# A nanobody against an actinomycete SRPBCC family protein

The target is an SRPBCC family protein from Actinomycetes.

Target sequence: MEWTGQRYADGPTVALEAYVAAPPERVWDLVGDIHLMARISGELQTVAWLDGATGPAVGHRFAGHNEHQAIGRWSTTSYVVECERPYRFAWAVEDPETPVATWRFTVRPEGAGCVVEQWVRLGPAPSRLSQAIARMPDKEQQIVFVRMREFERGIAANLAAVKQLAEEPGPPDQAGPPDQADQAEQPDGAPAPSPASA

Starting nanobody, numbered sequentially along the chain: QVQLQESGGGSVQPGGSLTLSCAASGYTSVIITMGWFRQAPGKENEGVAAISISDGSTTYADSVKGRFTISRDNAKDTVYLRMNSLKPEDTAIYYCASLSRLGDTDTRKRYWGQGTQVTVSS

Predicted starting complex, target first:
Amino acid sequence: MEWTGQRYADGPTVALEAYVAAPPERVWDLVGDIHLMARISGELQTVAWLDGATGPAVGHRFAGHNEHQAIGRWSTTSYVVECERPYRFAWAVEDPETPVATWRFTVRPEGAGCVVEQWVRLGPAPSRLSQAIARMPDKEQQIVFVRMREFERGIAANLAAVKQLAEEPGPPDQAGPPDQADQAEQPDGAPAPSPASA
Amino acid sequence: QVQLQESGGGSVQPGGSLTLSCAASGYTSVIITMGWFRQAPGKENEGVAAISISDGSTTYADSVKGRFTISRDNAKDTVYLRMNSLKPEDTAIYYCASLSRLGDTDTRKRYWGQGTQVTVSS
């Protein structure tokens, strides 16, 4: 990630994309599975749908409980704000109108497969990052840059894992031994910041 | 880092023609695709045309097929959008964009130019 000198109030964004040789529906079902995506991230420890929800839909909420070596522990509530299978899945952290962060997956058909994008916007509401900035206001640009670089690395790891899982030959061992069906190797890349974190 | 510089925008009457150009600089060896997006007032950004750097294959939005042509100068890191038979609905800010590999991974990052205005009015 290149230095841009962005500040918190600039609403910084980062996005990456990857081609996936699998149907868009398969990819969307992976990225919409909050439990799977949490297992990829090193920050997100637990995640749960709230209010009796069992999956993604606009207005559904989920809790995330996060741990980061430098930040500590925190909890978030996230609100699904877009959900259009197989194309879009997005959520707003802490408040759907003025979130501390907004996350989005977009899946578009391309050739025999699809392109998946993950995108994040920081702010506009104050977050734990805003507290760090308040302690060192002359370091705001550096603090924002480091956080956005962490998000970029996390997005790269998420997309690599989604690609690997989606491109596996059909459900492994659908016709074979059951004990191999769920054992696709996932990358142990640097953990992404939790989708529920800001 | 990839940097993109557009030129060639302007005003033209309906039925007229313009050619946009986009010069890439910086880490141009990692560019996979270059192309054009546009944003009309009150509308979302939409893809217009793209060209693959490796094999020269092209794609077009349905709304511009047969009227617009994307091409690349093989000796330069420059792409062109020749726009013919322009219509008022082609009025937009046109952005050059590149899609680049991140290191040796399959993940890619899109870089954007500053945009150039195209106005088609009688």

Every structure and binding outcome here is a prediction, not a measurement.

## CDR3 along the target's strand and helix

The first round makes L102->F in the binder's CDR3, and computed binding goes up. The leucine touches only target L16, on a strand. The phenylalanine keeps that contact and reaches E152 and A156 on a helix, so the larger ring probably helps by covering surface between the two. It stays in the running best.

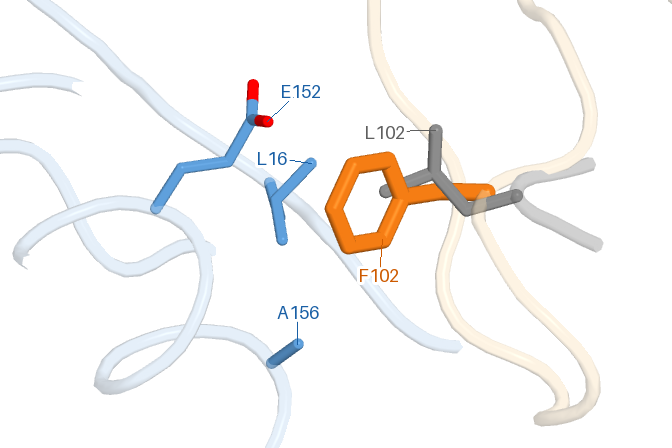
L102->F beside target L16, E152 and A156, with the old side chain in gray, the new one in orange and target residues in blue. The close-ups each come from a single predicted structure, whose polar contacts are dashed; the discussion ignores those that don't recur across predictions.

With binder R108->K, computed binding goes down. Both residues make a backbone-to-backbone hydrogen bond with target E17, and both are positive, yet the pose shifts. The contacts do not explain the loss, and the arginine stays.

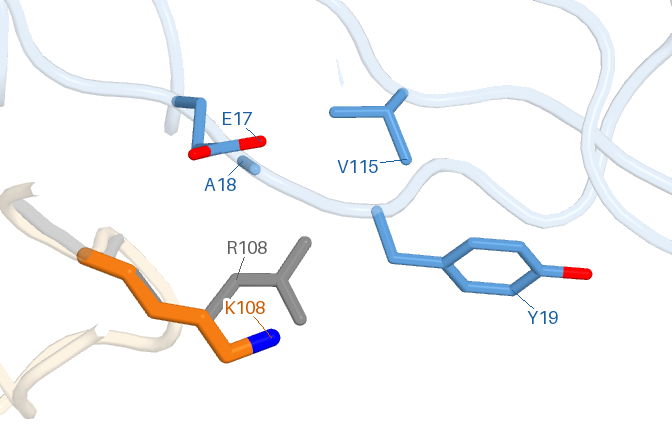
R108->K with target E17, A18, Y19 and V115.

Next comes T107->V, and computed binding goes up sharply. In the running best the threonine touches only target L159, whereas valine nestles among L16, A156, L159 and A160. The two side chains are nearly the same shape, so the gain likely comes from putting a methyl in place of a hydroxyl in a nonpolar pocket. A salt bridge between binder D106 and target K163 disappears along the way. The running best now carries L102->F + T107->V.

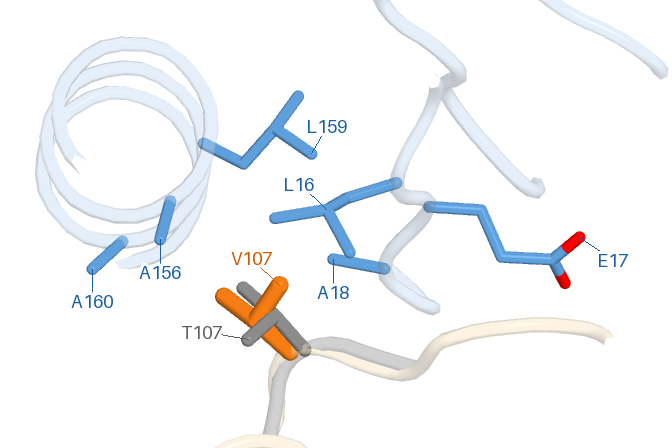
T107->V among target L16, E17, A18, A156, L159 and A160.

## Around target E17, K163 and E2

Computed binding goes down with L99->F. Leucine and phenylalanine both lie against target E17, so the extra bulk finds no new partner. Binder R108 also comes close to the target's own R108, a pairing of like charges that may contribute to the loss.

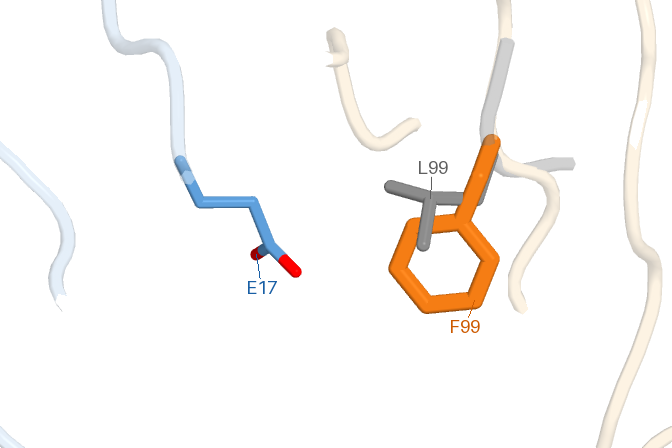
L99->F next to target E17.

When the change is D106->K, computed binding goes down steeply. The aspartate rests against target K163, and so does the lysine, but the binder adopts a different pose. Setting one positive side chain beside another is a plausible cause.

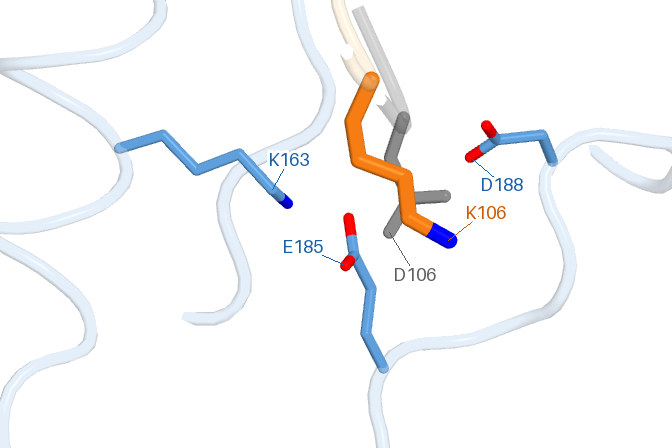
D106->K with target K163, E185 and D188, the old binder laid onto the new pose.

The round with R110->S sends computed binding far down. The arginine forms a salt bridge with target E17, though it also sits near the positive target R108. With serine, the binder can no longer be placed reliably, which suggests the bridge is worth more than the nearby repulsion costs.

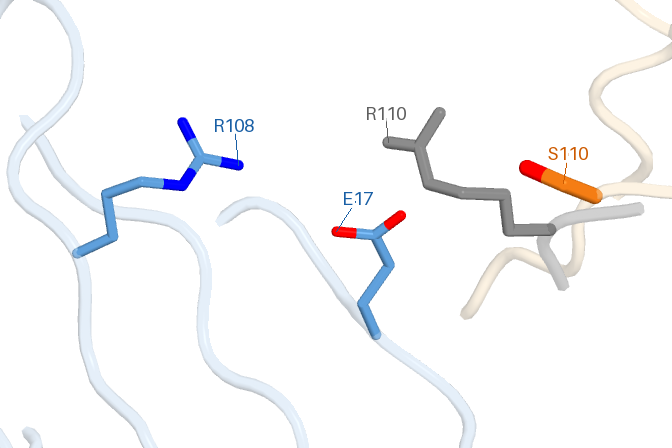
R110->S with target E17 and R108.

For Y111->D, computed binding again goes down a long way. The tyrosine only grazes target E2, and the aspartate variant has no dependable pose. So light a contact hardly explains the result. An acid near E2 may be repelled, or the ring may help support CDR3.

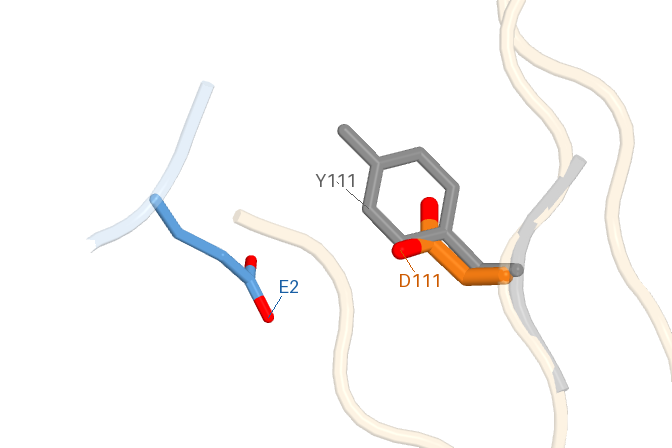
Y111->D near target E2, the variant laid onto the earlier design's pose.

## The nonpolar patch around target L16 and A156

V107->I leaves computed binding about level. Isoleucine meets the same target residues as valine: L16, A156, L159 and A160. The pocket seems to have room for an extra carbon without rewarding it, and the running best keeps valine.

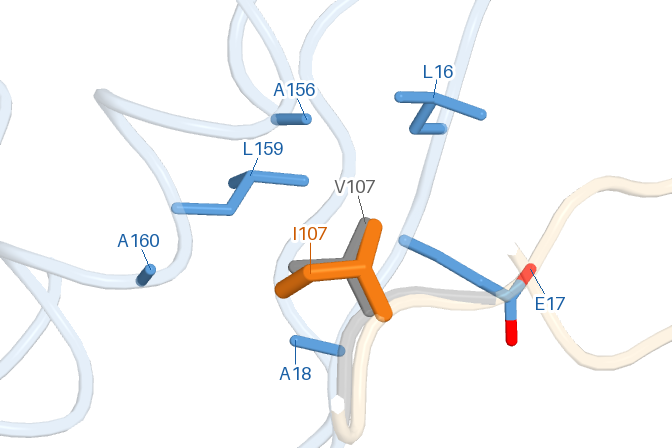
V107->I among target L16, E17, A18, A156, L159 and A160.

With F102->P, computed binding goes down heavily. The phenylalanine spans target L16, E152 and A156, while the proline variant yields no trustworthy placement. Proline has far less reach and restricts the backbone, so it may both uncover the patch and distort the loop.

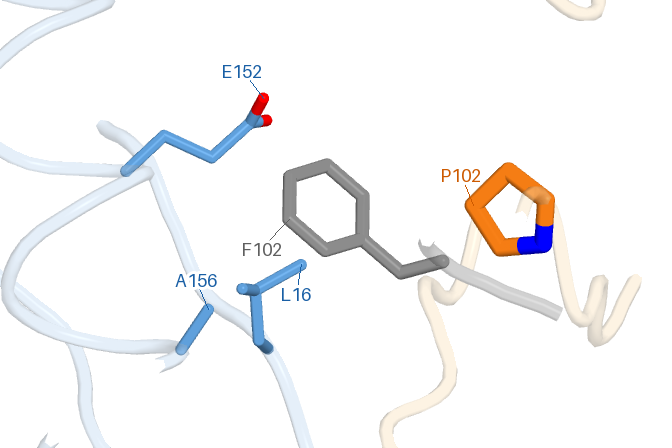
F102->P beside target L16, E152 and A156.

The following round tries V107->Y, and computed binding goes far down. Valine fits between target L16 and the helix residues A156, L159 and A160, but with tyrosine the arrangement of the complex is uncertain. A pocket that accepts valine and isoleucine is probably too small for a ring tipped with a hydroxyl.

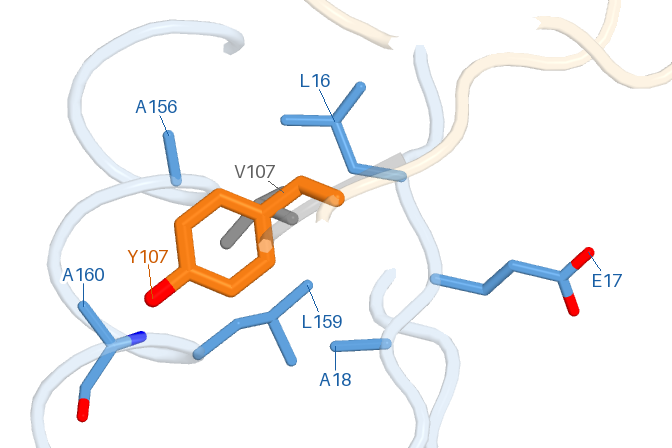
V107->Y among target L16, E17, A18, A156, L159 and A160.

## The side chains facing target E17

Computed binding holds roughly steady after L99->V. The shorter valine only brushes target E17, where leucine lies against it, and binder R110 now makes closer contact with that glutamate. Taken with the phenylalanine result, this suggests that position 99 tolerates a smaller aliphatic side chain better than a bulkier aromatic one. Leucine is retained.

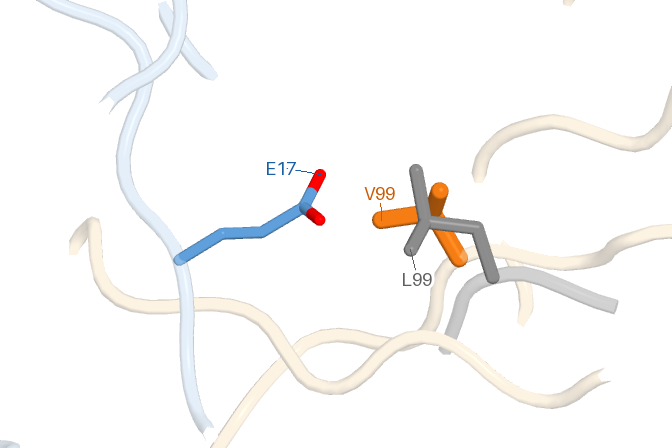
L99->V next to target E17.

On making R110->E, computed binding goes down sharply. The arginine's salt bridge with target E17 is no longer possible, and no reliable pose emerges. A glutamate might in principle suit target R108, but it would also face the negative E17. The serine and glutamate results both point to a need for positive charge here.

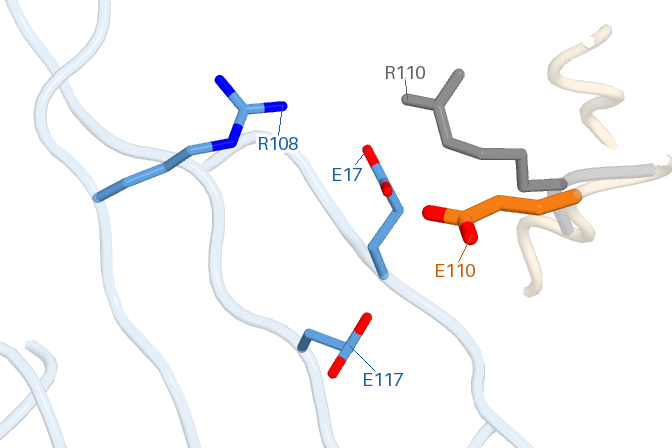
R110->E with target E17, R108 and E117, the variant laid onto the earlier design's pose.

## The face of the target's helix

F102->K takes computed binding far down. The ring's contacts with target L16, E152 and A156 give way to a complex that cannot be modelled with confidence. Lysine could conceivably pair with E152, but the site appears to want nonpolar bulk, which leucine supplies in part and phenylalanine more fully.

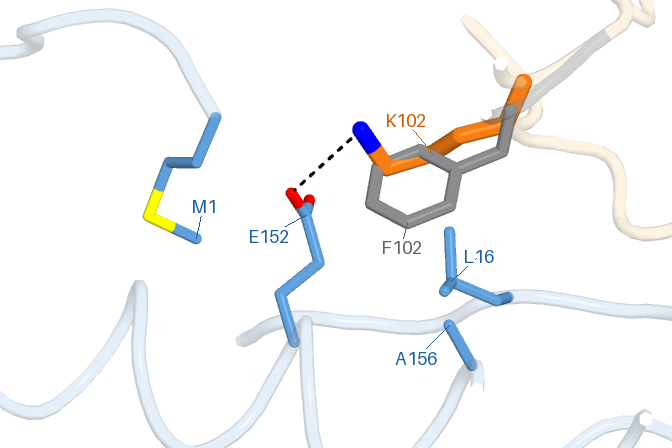
F102->K with target M1, L16, E152 and A156.

After V107->N, computed binding goes down by a wide margin. Valine sits against target L16, A156, L159 and A160, whereas the asparagine variant has no credible pose. Asparagine is not much larger, so polarity is the likelier problem: these side chains offer its amide no hydrogen bonds. That agrees with threonine faring much worse than valine.

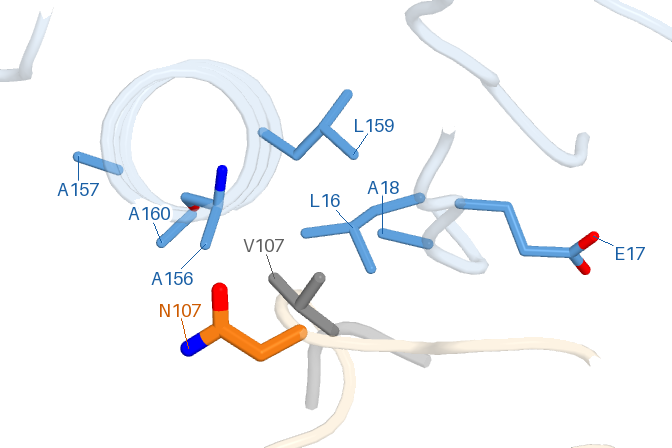
V107->N among target L16, E17, A18, A156, A157, L159 and A160, the variant laid onto the earlier design's pose.

With D106->G, computed binding goes up. The aspartate leans on target K163, while glycine only skims E17, A18, Y19 and K163. The pose shifts, bringing binder T105 against target A160 and giving binder K109 a salt bridge with target E2. Binder R108 again approaches target R108, so that pairing does not rule out a gain. Losing the side chain may let the loop settle better, without the like charge that lysine sets beside K163. The glycine joins the running best.

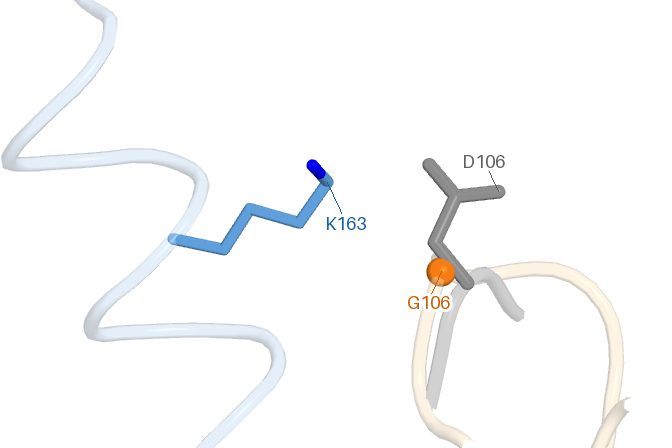
D106->G beside target K163.

## What this target wants from a binder

The best design overall carries L102->F + D106->G + T107->V. Its computed binding is far above that of the starting nanobody, and its predicted interface is moderately confident.

Final sequence: QVQLQESGGGSVQPGGSLTLSCAASGYTSVIITMGWFRQAPGKENEGVAAISISDGSTTYADSVKGRFTISRDNAKDTVYLRMNSLKPEDTAIYYCASLSRFGDTGVRKRYWGQGTQVTVSS

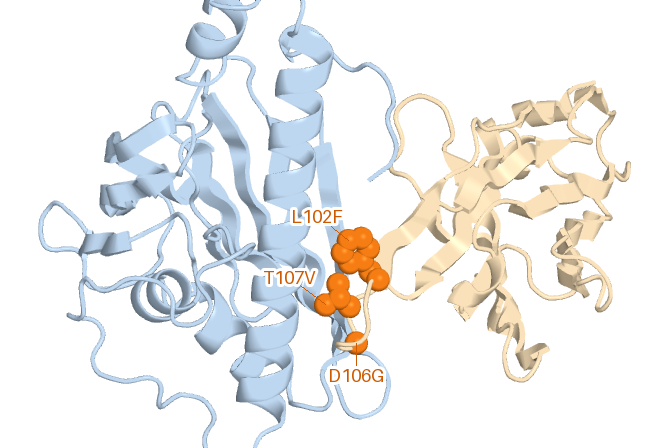
The whole final complex, with the target in pale blue, the binder in pale orange and the side chains that differ from the start as orange spheres.

The predictions favor a CDR3 that covers the nonpolar patch where the target's strand meets its helix. Binder position 107 wants a compact, branched aliphatic side chain, valine or isoleucine, against target L16, A156, L159 and A160. Position 102 does best with phenylalanine, reaching from L16 to E152 and A156. Glycine is the preferred residue among those tried at 106, and either leucine or valine serves at 99.

The predictions also favor keeping the binder's positive charges beside that patch. Binder R110 and R108 both form salt bridges with target E17 in the final model, and R108 adds a backbone hydrogen bond to it. Binder K109 pairs with target E2 and E152, and framework Q1 hydrogen-bonds to E2, though neither position is varied.

The changes to avoid, by the same predictions, are polar or bulky aromatic side chains at 107, proline or lysine at 102, lysine at 106, serine or glutamate at 110, and aspartate at 111. Phenylalanine at 99 and lysine at 108 carry smaller but clear predicted costs.